Mutational analysis of a minibinder against a Sphingomonadaceae antibiotic biosynthesis monooxygenase

A lone serine, set in a helix among alanines, offered its hydroxyl group on a surface made largely of small or nonpolar residues, with a few charged ones nearby. This site belonged to the target, an antibiotic biosynthesis monooxygenase from Sphingomonadaceae. All structures here were predicted, and every statement about binding was inferred from them without measurement.

Target sequence: MTVARHYIMHAKEGMDAALETALRAIADAVRPLPGCEGVEMLRDLGNERRFVFIERWADVDAHKSAAALIDKGLFASLMAALDGPPDGAYLDYLMR

Starting 87-residue minibinder: SKEKQKKRFKEYVREHYKALDEFEEEAIEEYRENGKYNGKNEEQIRKHFKNLYKTAPKILYKIGKAAGVDEEIIKEVLEEVKEERSQ

A model of the two together, with the target as the first chain:
């Protein structure tokens, strides 16, 4: 059953464009991986530095396996733009 | 301003390399504690990260361009940070 890997992320001041760009690169790397059902990125209309990043996976194990395959250089690019750690969770779809 | 753009991008590039340094330390620590890291020994981990450092300028260039940083500023920053790291 499809699960969401849901992140809330904040860009450092002046780094919102860099964070968005890093997340696009991660989304492009993630989409073709086994078990990925899609990726969405949203930005808070009231806070240009607050992003929501949602990956849909066949199950939690698919996400864990995929995370090990992602280039650490992409994660370095992401972390360099972040103001603090991402707030991540696995979420069940109760209604779609 | 171009000066604020350069300062911010330079800090971003420094943080990217700091993250790679931290990932390498974590990988080596995992190997020393658990006897393995992704099927690699310590020498192979170091070699893997050496390749990540080698490709980092291409990644950072792409992000700088996509984020609207002036191309000459991107090149200048990448060279300056490279020199900082060789000290």
């Amino acid at each position: 059953m499809t699960v969401a890997r849901h992140y809330i992320m904040h860009a450092k001041e002046g780094m919102d464009a860099a964070l968005e760009t890093a997340l696009r690169a991660i989304a492009d790397a993630v989409r073709p991986l086994p078990g990925c059902e899609g990726v969405e990125m949203l930005r808070d209309l009231g806070n240009e530095r607050r992003f929501v990043f949602i990956e849909r996976w066949a199950d939690v194990d698919a996400h864990k396996s995929a995370a090990a395959l992602i280039d650490k250089g992409l994660f370095a690019s992401l972390m360099a733009a972040l103001d603090g750690p991402p707030d991540g969770a696995y979420l069940d779809y109760l209604m779609r | 301003s171009k000066e604020k753009q350069k300062k911010r991008f330079k800090e971003y590039v420094r943080e990217h390399y700091k993250a790679l340094d931290e990932f390498e330390e974590e990988a080596i620590e995992e190997y020393r504690e658990n006897g393995k890291y992704n099927g690699k020994n310590e020498e192979q981990i170091r070699k893997h990260f050496k390749n990540l450092y080698k490709t980092a300028p291409k990644i950072l260039y792409k992000i700088g361009k996509a984020a609207g940083v002036d191309e000459e500023i991107i090149k200048e920053v990448l060279e300056e940070v490279k020199e900082e790291r060789s000290q």

The serine, target Ser77, was hydrogen-bonded to Tyr12 and His16 on the binder's first helix, while the second helix lay against target Ala18, Thr21, Lys72 and Gly73. Each variant was made from, and compared with, the best design so far, termed the template. All mutations were in the binder.

Y12F, in the first helix, scored above the starting design and became the template. Phenylalanine kept the tyrosine's contacts with target Met15, Ala18, Ser77, Ala80 and Ala81 but gave up its hydrogen bond to the Ser77 backbone. In such nonpolar surroundings, that bond may not have repaid the cost of burying a hydroxyl.

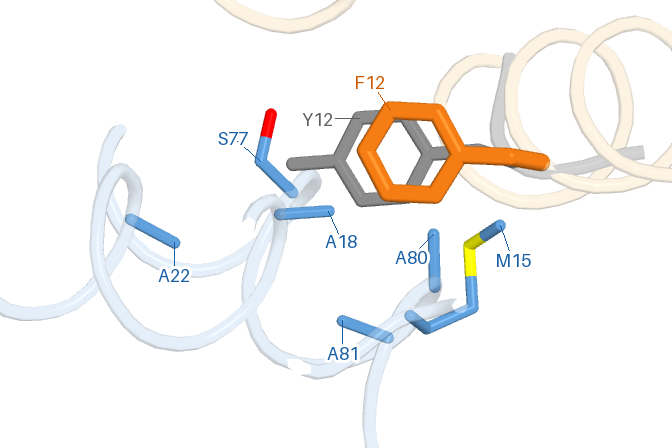
Y12F is shown with the old side chain in gray, the new in orange, and target residues including Met15, Ala18 and Ser77 in blue. In every panel, a dashed line is a polar contact in that particular model; the text counts only contacts that most of the models share.

R8F with I63V was predicted to bind worse and was discarded. On the first helix, Phe8 still touched target Glu13 and Gly14 but lost the arginine's contact with Met15. On the second, the shorter Val63 remained against target Ala18 and Thr21. Neither mutation could be blamed separately.

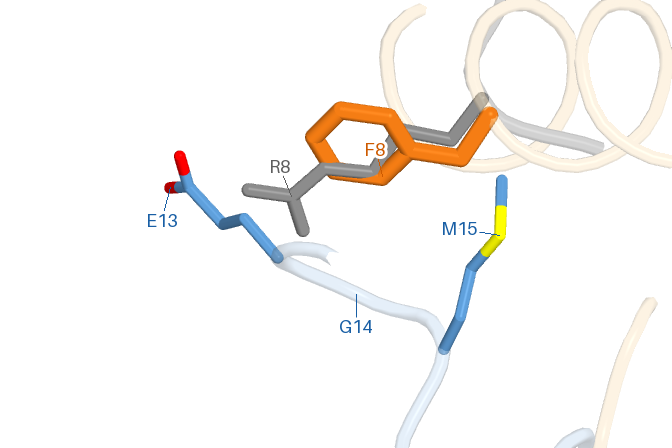
R8F appears beside target Glu13, Gly14 and Met15.

F23L with L60T scored level with the template, which was retained. Leu23 covered target Lys72, Phe75 and Ala76 as the phenylalanine had, and also reached Met79, suggesting that an aliphatic side chain could serve here. Binder position 60 had no persistent target contact in either form.

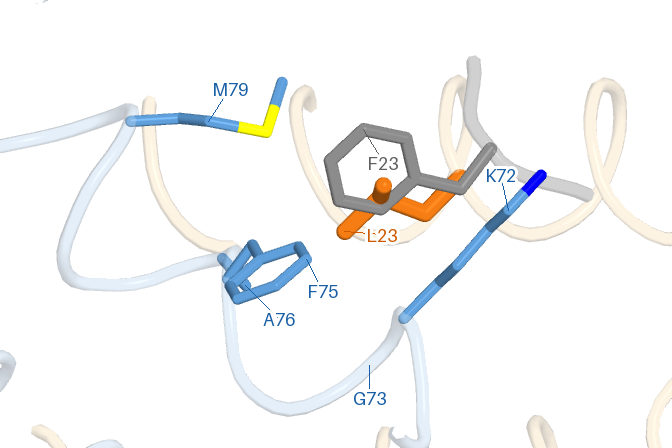
F23L is shown with target Lys72, Phe75, Ala76 and Met79.

The loop mutation N38E left predicted binding essentially unchanged and was not kept. The asparagine had only grazed target Ala68, whereas the glutamate formed a salt bridge with target Lys72. Exposed ion pairs compete with water, which may explain why this one brought no net benefit.

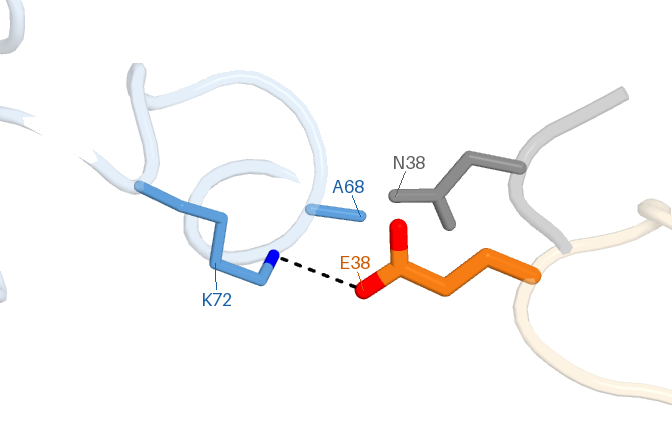
N38E is drawn with target Ala68 and Lys72.

H16D, in the first helix, scored far below the template. Like histidine, aspartate touched target Ala76 and hydrogen-bonded to both the side chain and backbone of target Ser77, so these contacts did not explain the fall. One possible cause was the cost of stripping water from a carboxylate in a largely nonpolar interface.

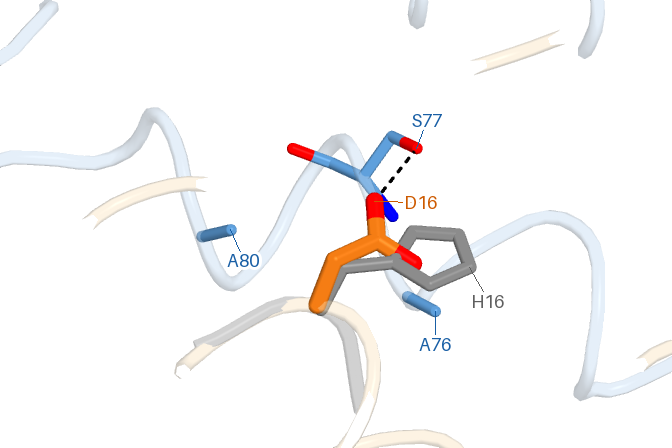
H16D appears with target Ala76, Ser77 and Ala80.

H48E, in the second helix, was predicted to stabilize the complex and was carried forward. The histidine's hydrogen bond to target Asp71 disappeared, and the glutamate only brushed target Lys72, although binder Tyr37 and Leu52 both gained contact with that lysine. A negative charge near the lysine plausibly helped even without a steady salt bridge.

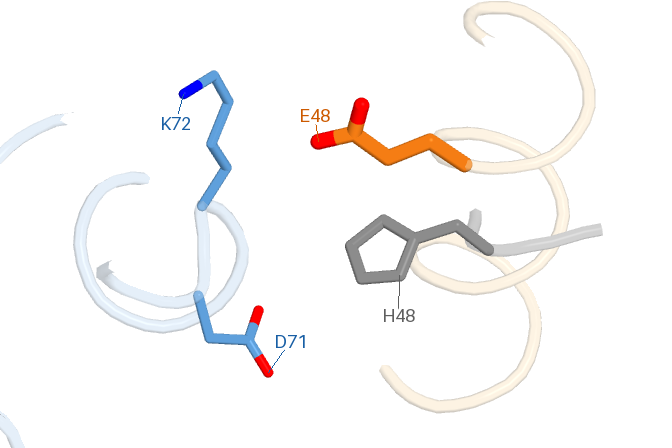
H48E is shown beside target Asp71 and Lys72.

Combining H16V and I63S made the design far less likely to bind, by the model. In the template, His16 had hydrogen-bonded to target Ser77, and Ile63 had rested on target Ala18 and Thr21. The variant could not be placed reliably, so its contacts were unknown. Valine has no side-chain hydrogen bonding and serine offers little nonpolar surface, so either could have contributed.

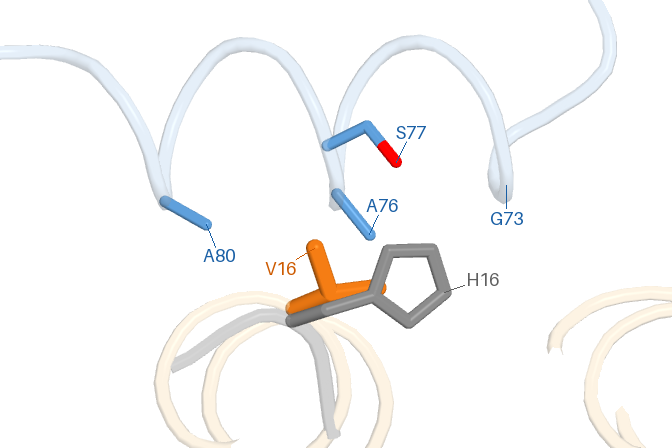
H16V, overlaid on the earlier design's pose, is shown with target Gly73, Ala76, Ser77 and Ala80.

Y37E with I59Q made no appreciable difference to predicted binding, and the template stood. In the loop, Glu37 lost the tyrosine's hydrogen bond to target Lys72. On the second helix, Gln59 replaced simple packing against target Gly73 with hydrogen bonds to its backbone and to Ser77. The effects may have cancelled, or both may have been small.

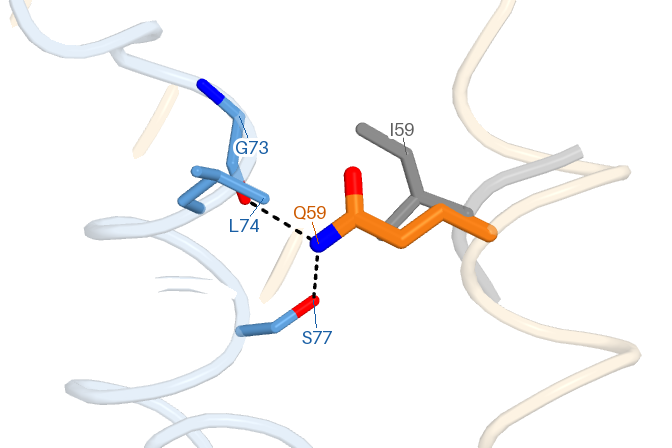
I59Q is drawn with target Gly73, Leu74 and Ser77.

R8H with E15G, both in the first helix, was predicted to bind better and became the template. His8 kept the arginine's contact with target Gly14 but not Met15, and Gly15 scarcely reached target Ala80, where the glutamate had rested. Elsewhere, binder Glu48 formed a salt bridge with target Lys72 as binder Tyr37 released it, while binder Phe23 and Ile63 reached target Met79 and Ala22, respectively. The smaller side chains may have let the helices settle differently, though neither mutation was tested alone.

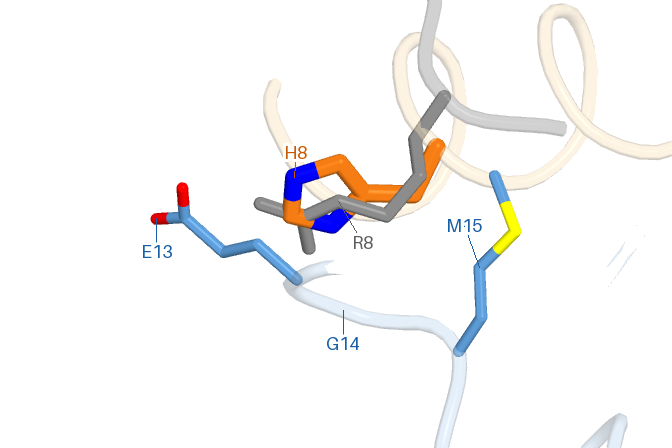
R8H appears with target Glu13, Gly14 and Met15.

A19I scored about the same as the template and was not adopted. Isoleucine preserved the alanine's contact with target Ala76 and extended to Met79. This part of the first helix apparently had room for more bulk but gained little from it.

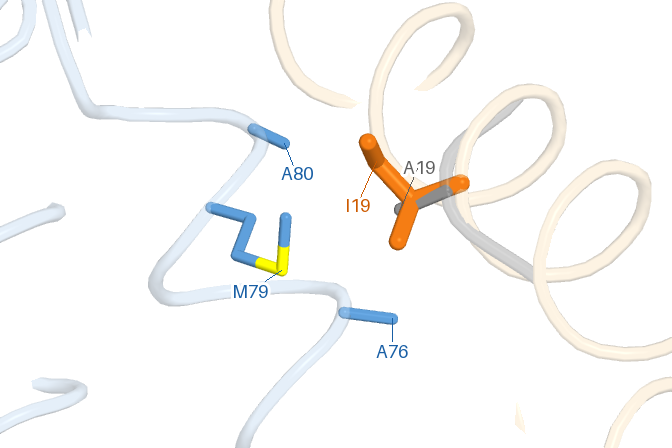
A19I is shown with target Ala76, Met79 and Ala80.

The neighbouring mutation L20V was predicted neither to stabilize nor to destabilize the complex, and leucine stayed. The shorter valine almost lost touch with target Ala76, implying that the leucine's packing there contributed little.

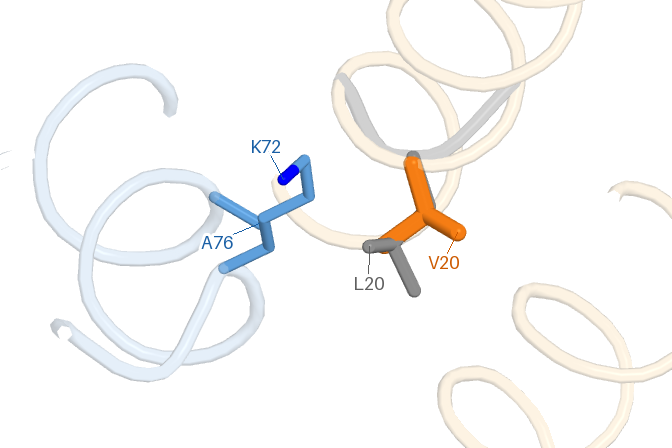
L20V is drawn beside target Lys72 and Ala76.

With H8Y, the design was about as likely to bind, by the model, and the template was unchanged. Tyrosine maintained the contact with target Gly14 and added packing and a hydrogen bond to Glu13. Water may have satisfied this target loop residue equally well.

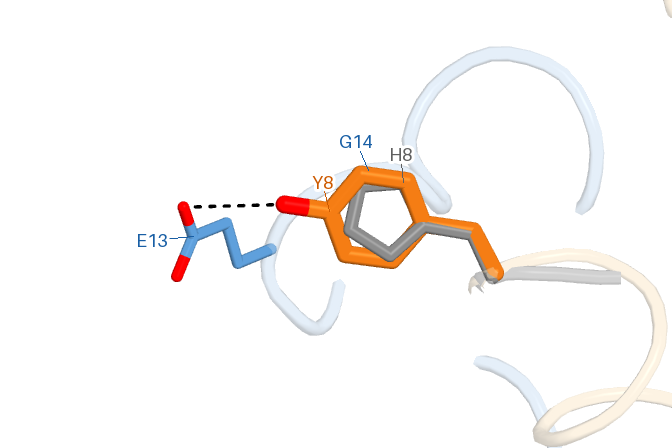
H8Y appears beside target Glu13 and Gly14.

E48R with L60K was predicted to destabilize the complex and was dropped. Arg48 lost the salt bridge to target Lys72, and Lys60 lost the leucine's marginal contact with target Ser77. Binder His16 also shifted its backbone hydrogen bond from target Ser77 to Gly73. Repulsion between arginine and the target lysine was a reasonable explanation, but a contribution from L60K could not be excluded.

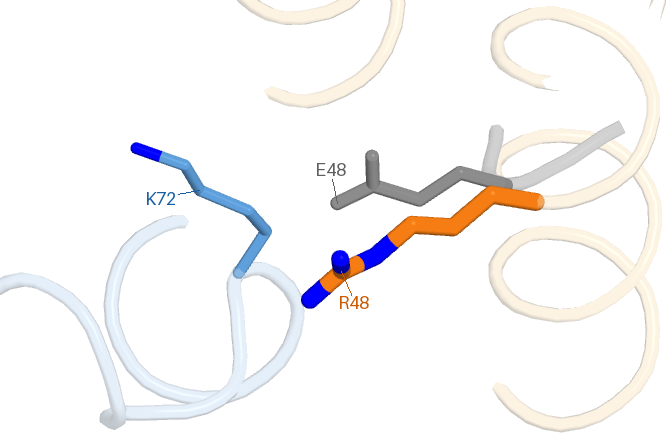
E48R is shown with target Lys72.

F12M with L52Q was predicted to bind far worse. Met12 retained most of the ring's partners but lost target Ala18. Gln52 exchanged the leucine's packing on target Lys72 for hydrogen bonds to Asp71 and the Gly73 backbone, and the salt bridge from binder Glu48 vanished. The new polar contacts apparently did not make up for these losses, although each mutation's share remained unresolved.

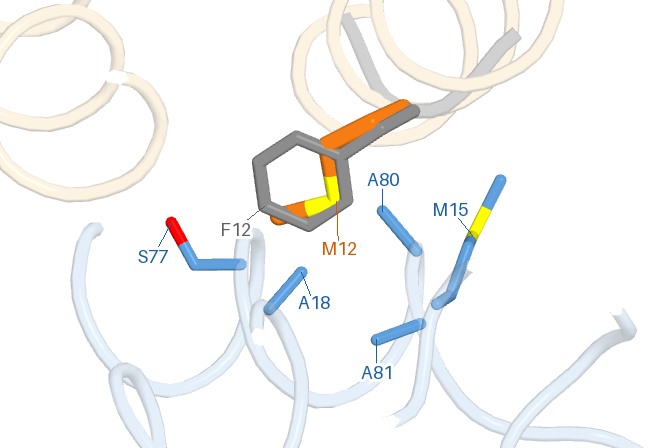
F12M is drawn among target Met15, Ala18, Ser77, Ala80 and Ala81.

F12Y, which restored the original tyrosine, scored below the template. The ring kept the same neighbours and the hydrogen bond to the target Ser77 backbone returned, but binder Glu48 lost its salt bridge and binder Ile59 left target Gly73. Together with Y12F, this suggested that the patch suited a ring without a hydroxyl.

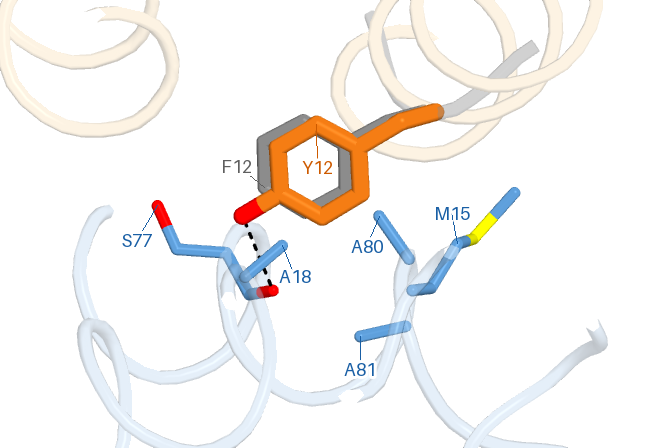
F12Y appears among target Met15, Ala18, Ser77, Ala80 and Ala81.

H16Y left the design less likely to bind, by the model. Tyrosine still lay against target Gly73, Ala76 and Ser77 but lacked the histidine's hydrogen bonds to the serine, and binder Glu48 lost its salt bridge. The larger ring probably could not place a polar atom where the imidazole had.

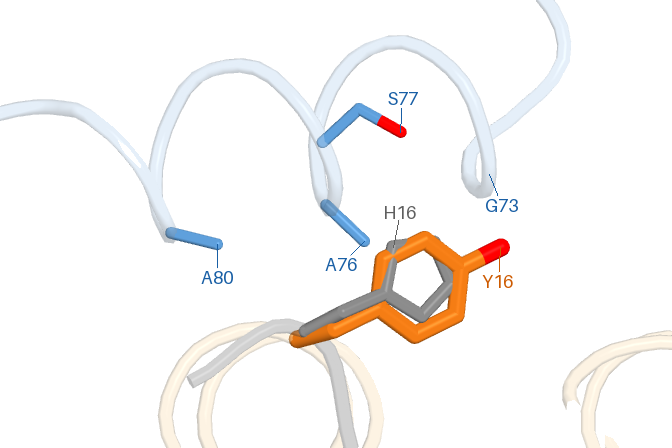
H16Y is shown with target Gly73, Ala76, Ser77 and Ala80.

The best design overall carried R8H, Y12F, E15G and H48E. It scored far above the starting design, and its interface was predicted with confidence.

Final sequence: SKEKQKKHFKEFVRGHYKALDEFEEEAIEEYRENGKYNGKNEEQIRKEFKNLYKTAPKILYKIGKAAGVDEEIIKEVLEEVKEERSQ

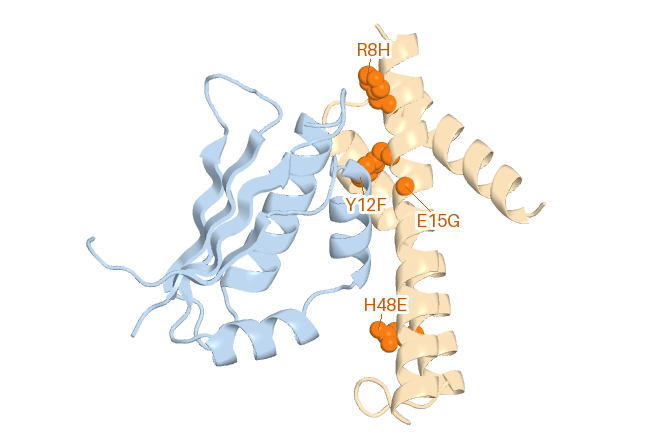
The final complex is shown with the target in pale blue, the binder in pale orange, and side chains differing from the start as orange spheres.

Against this target, the predictions favored an interface carried by binder positions 12 and 16. Position 12 was best served by phenylalanine, lying among target Met15, Ala18, Ala80 and Ala81, and position 16 by histidine, hydrogen-bonded to target Ser77. Glutamate was favored at binder position 48, near target Lys72, and histidine and glycine were favored as a pair at positions 8 and 15. Nonpolar side chains at binder positions 23, 52 and 63 supplied the surrounding packing, although none was varied alone, while positions 19 and 20 tolerated changes in size.

The predictions argued against tyrosine at position 12 and against aspartate or tyrosine at position 16. Less directly, through paired mutations, they discouraged a positive charge at position 48 and polar residues at positions 52 and 63. Extra hydrogen bonds or salt bridges did not by themselves improve predicted binding, which seemed to depend more on matching each side chain to its surroundings.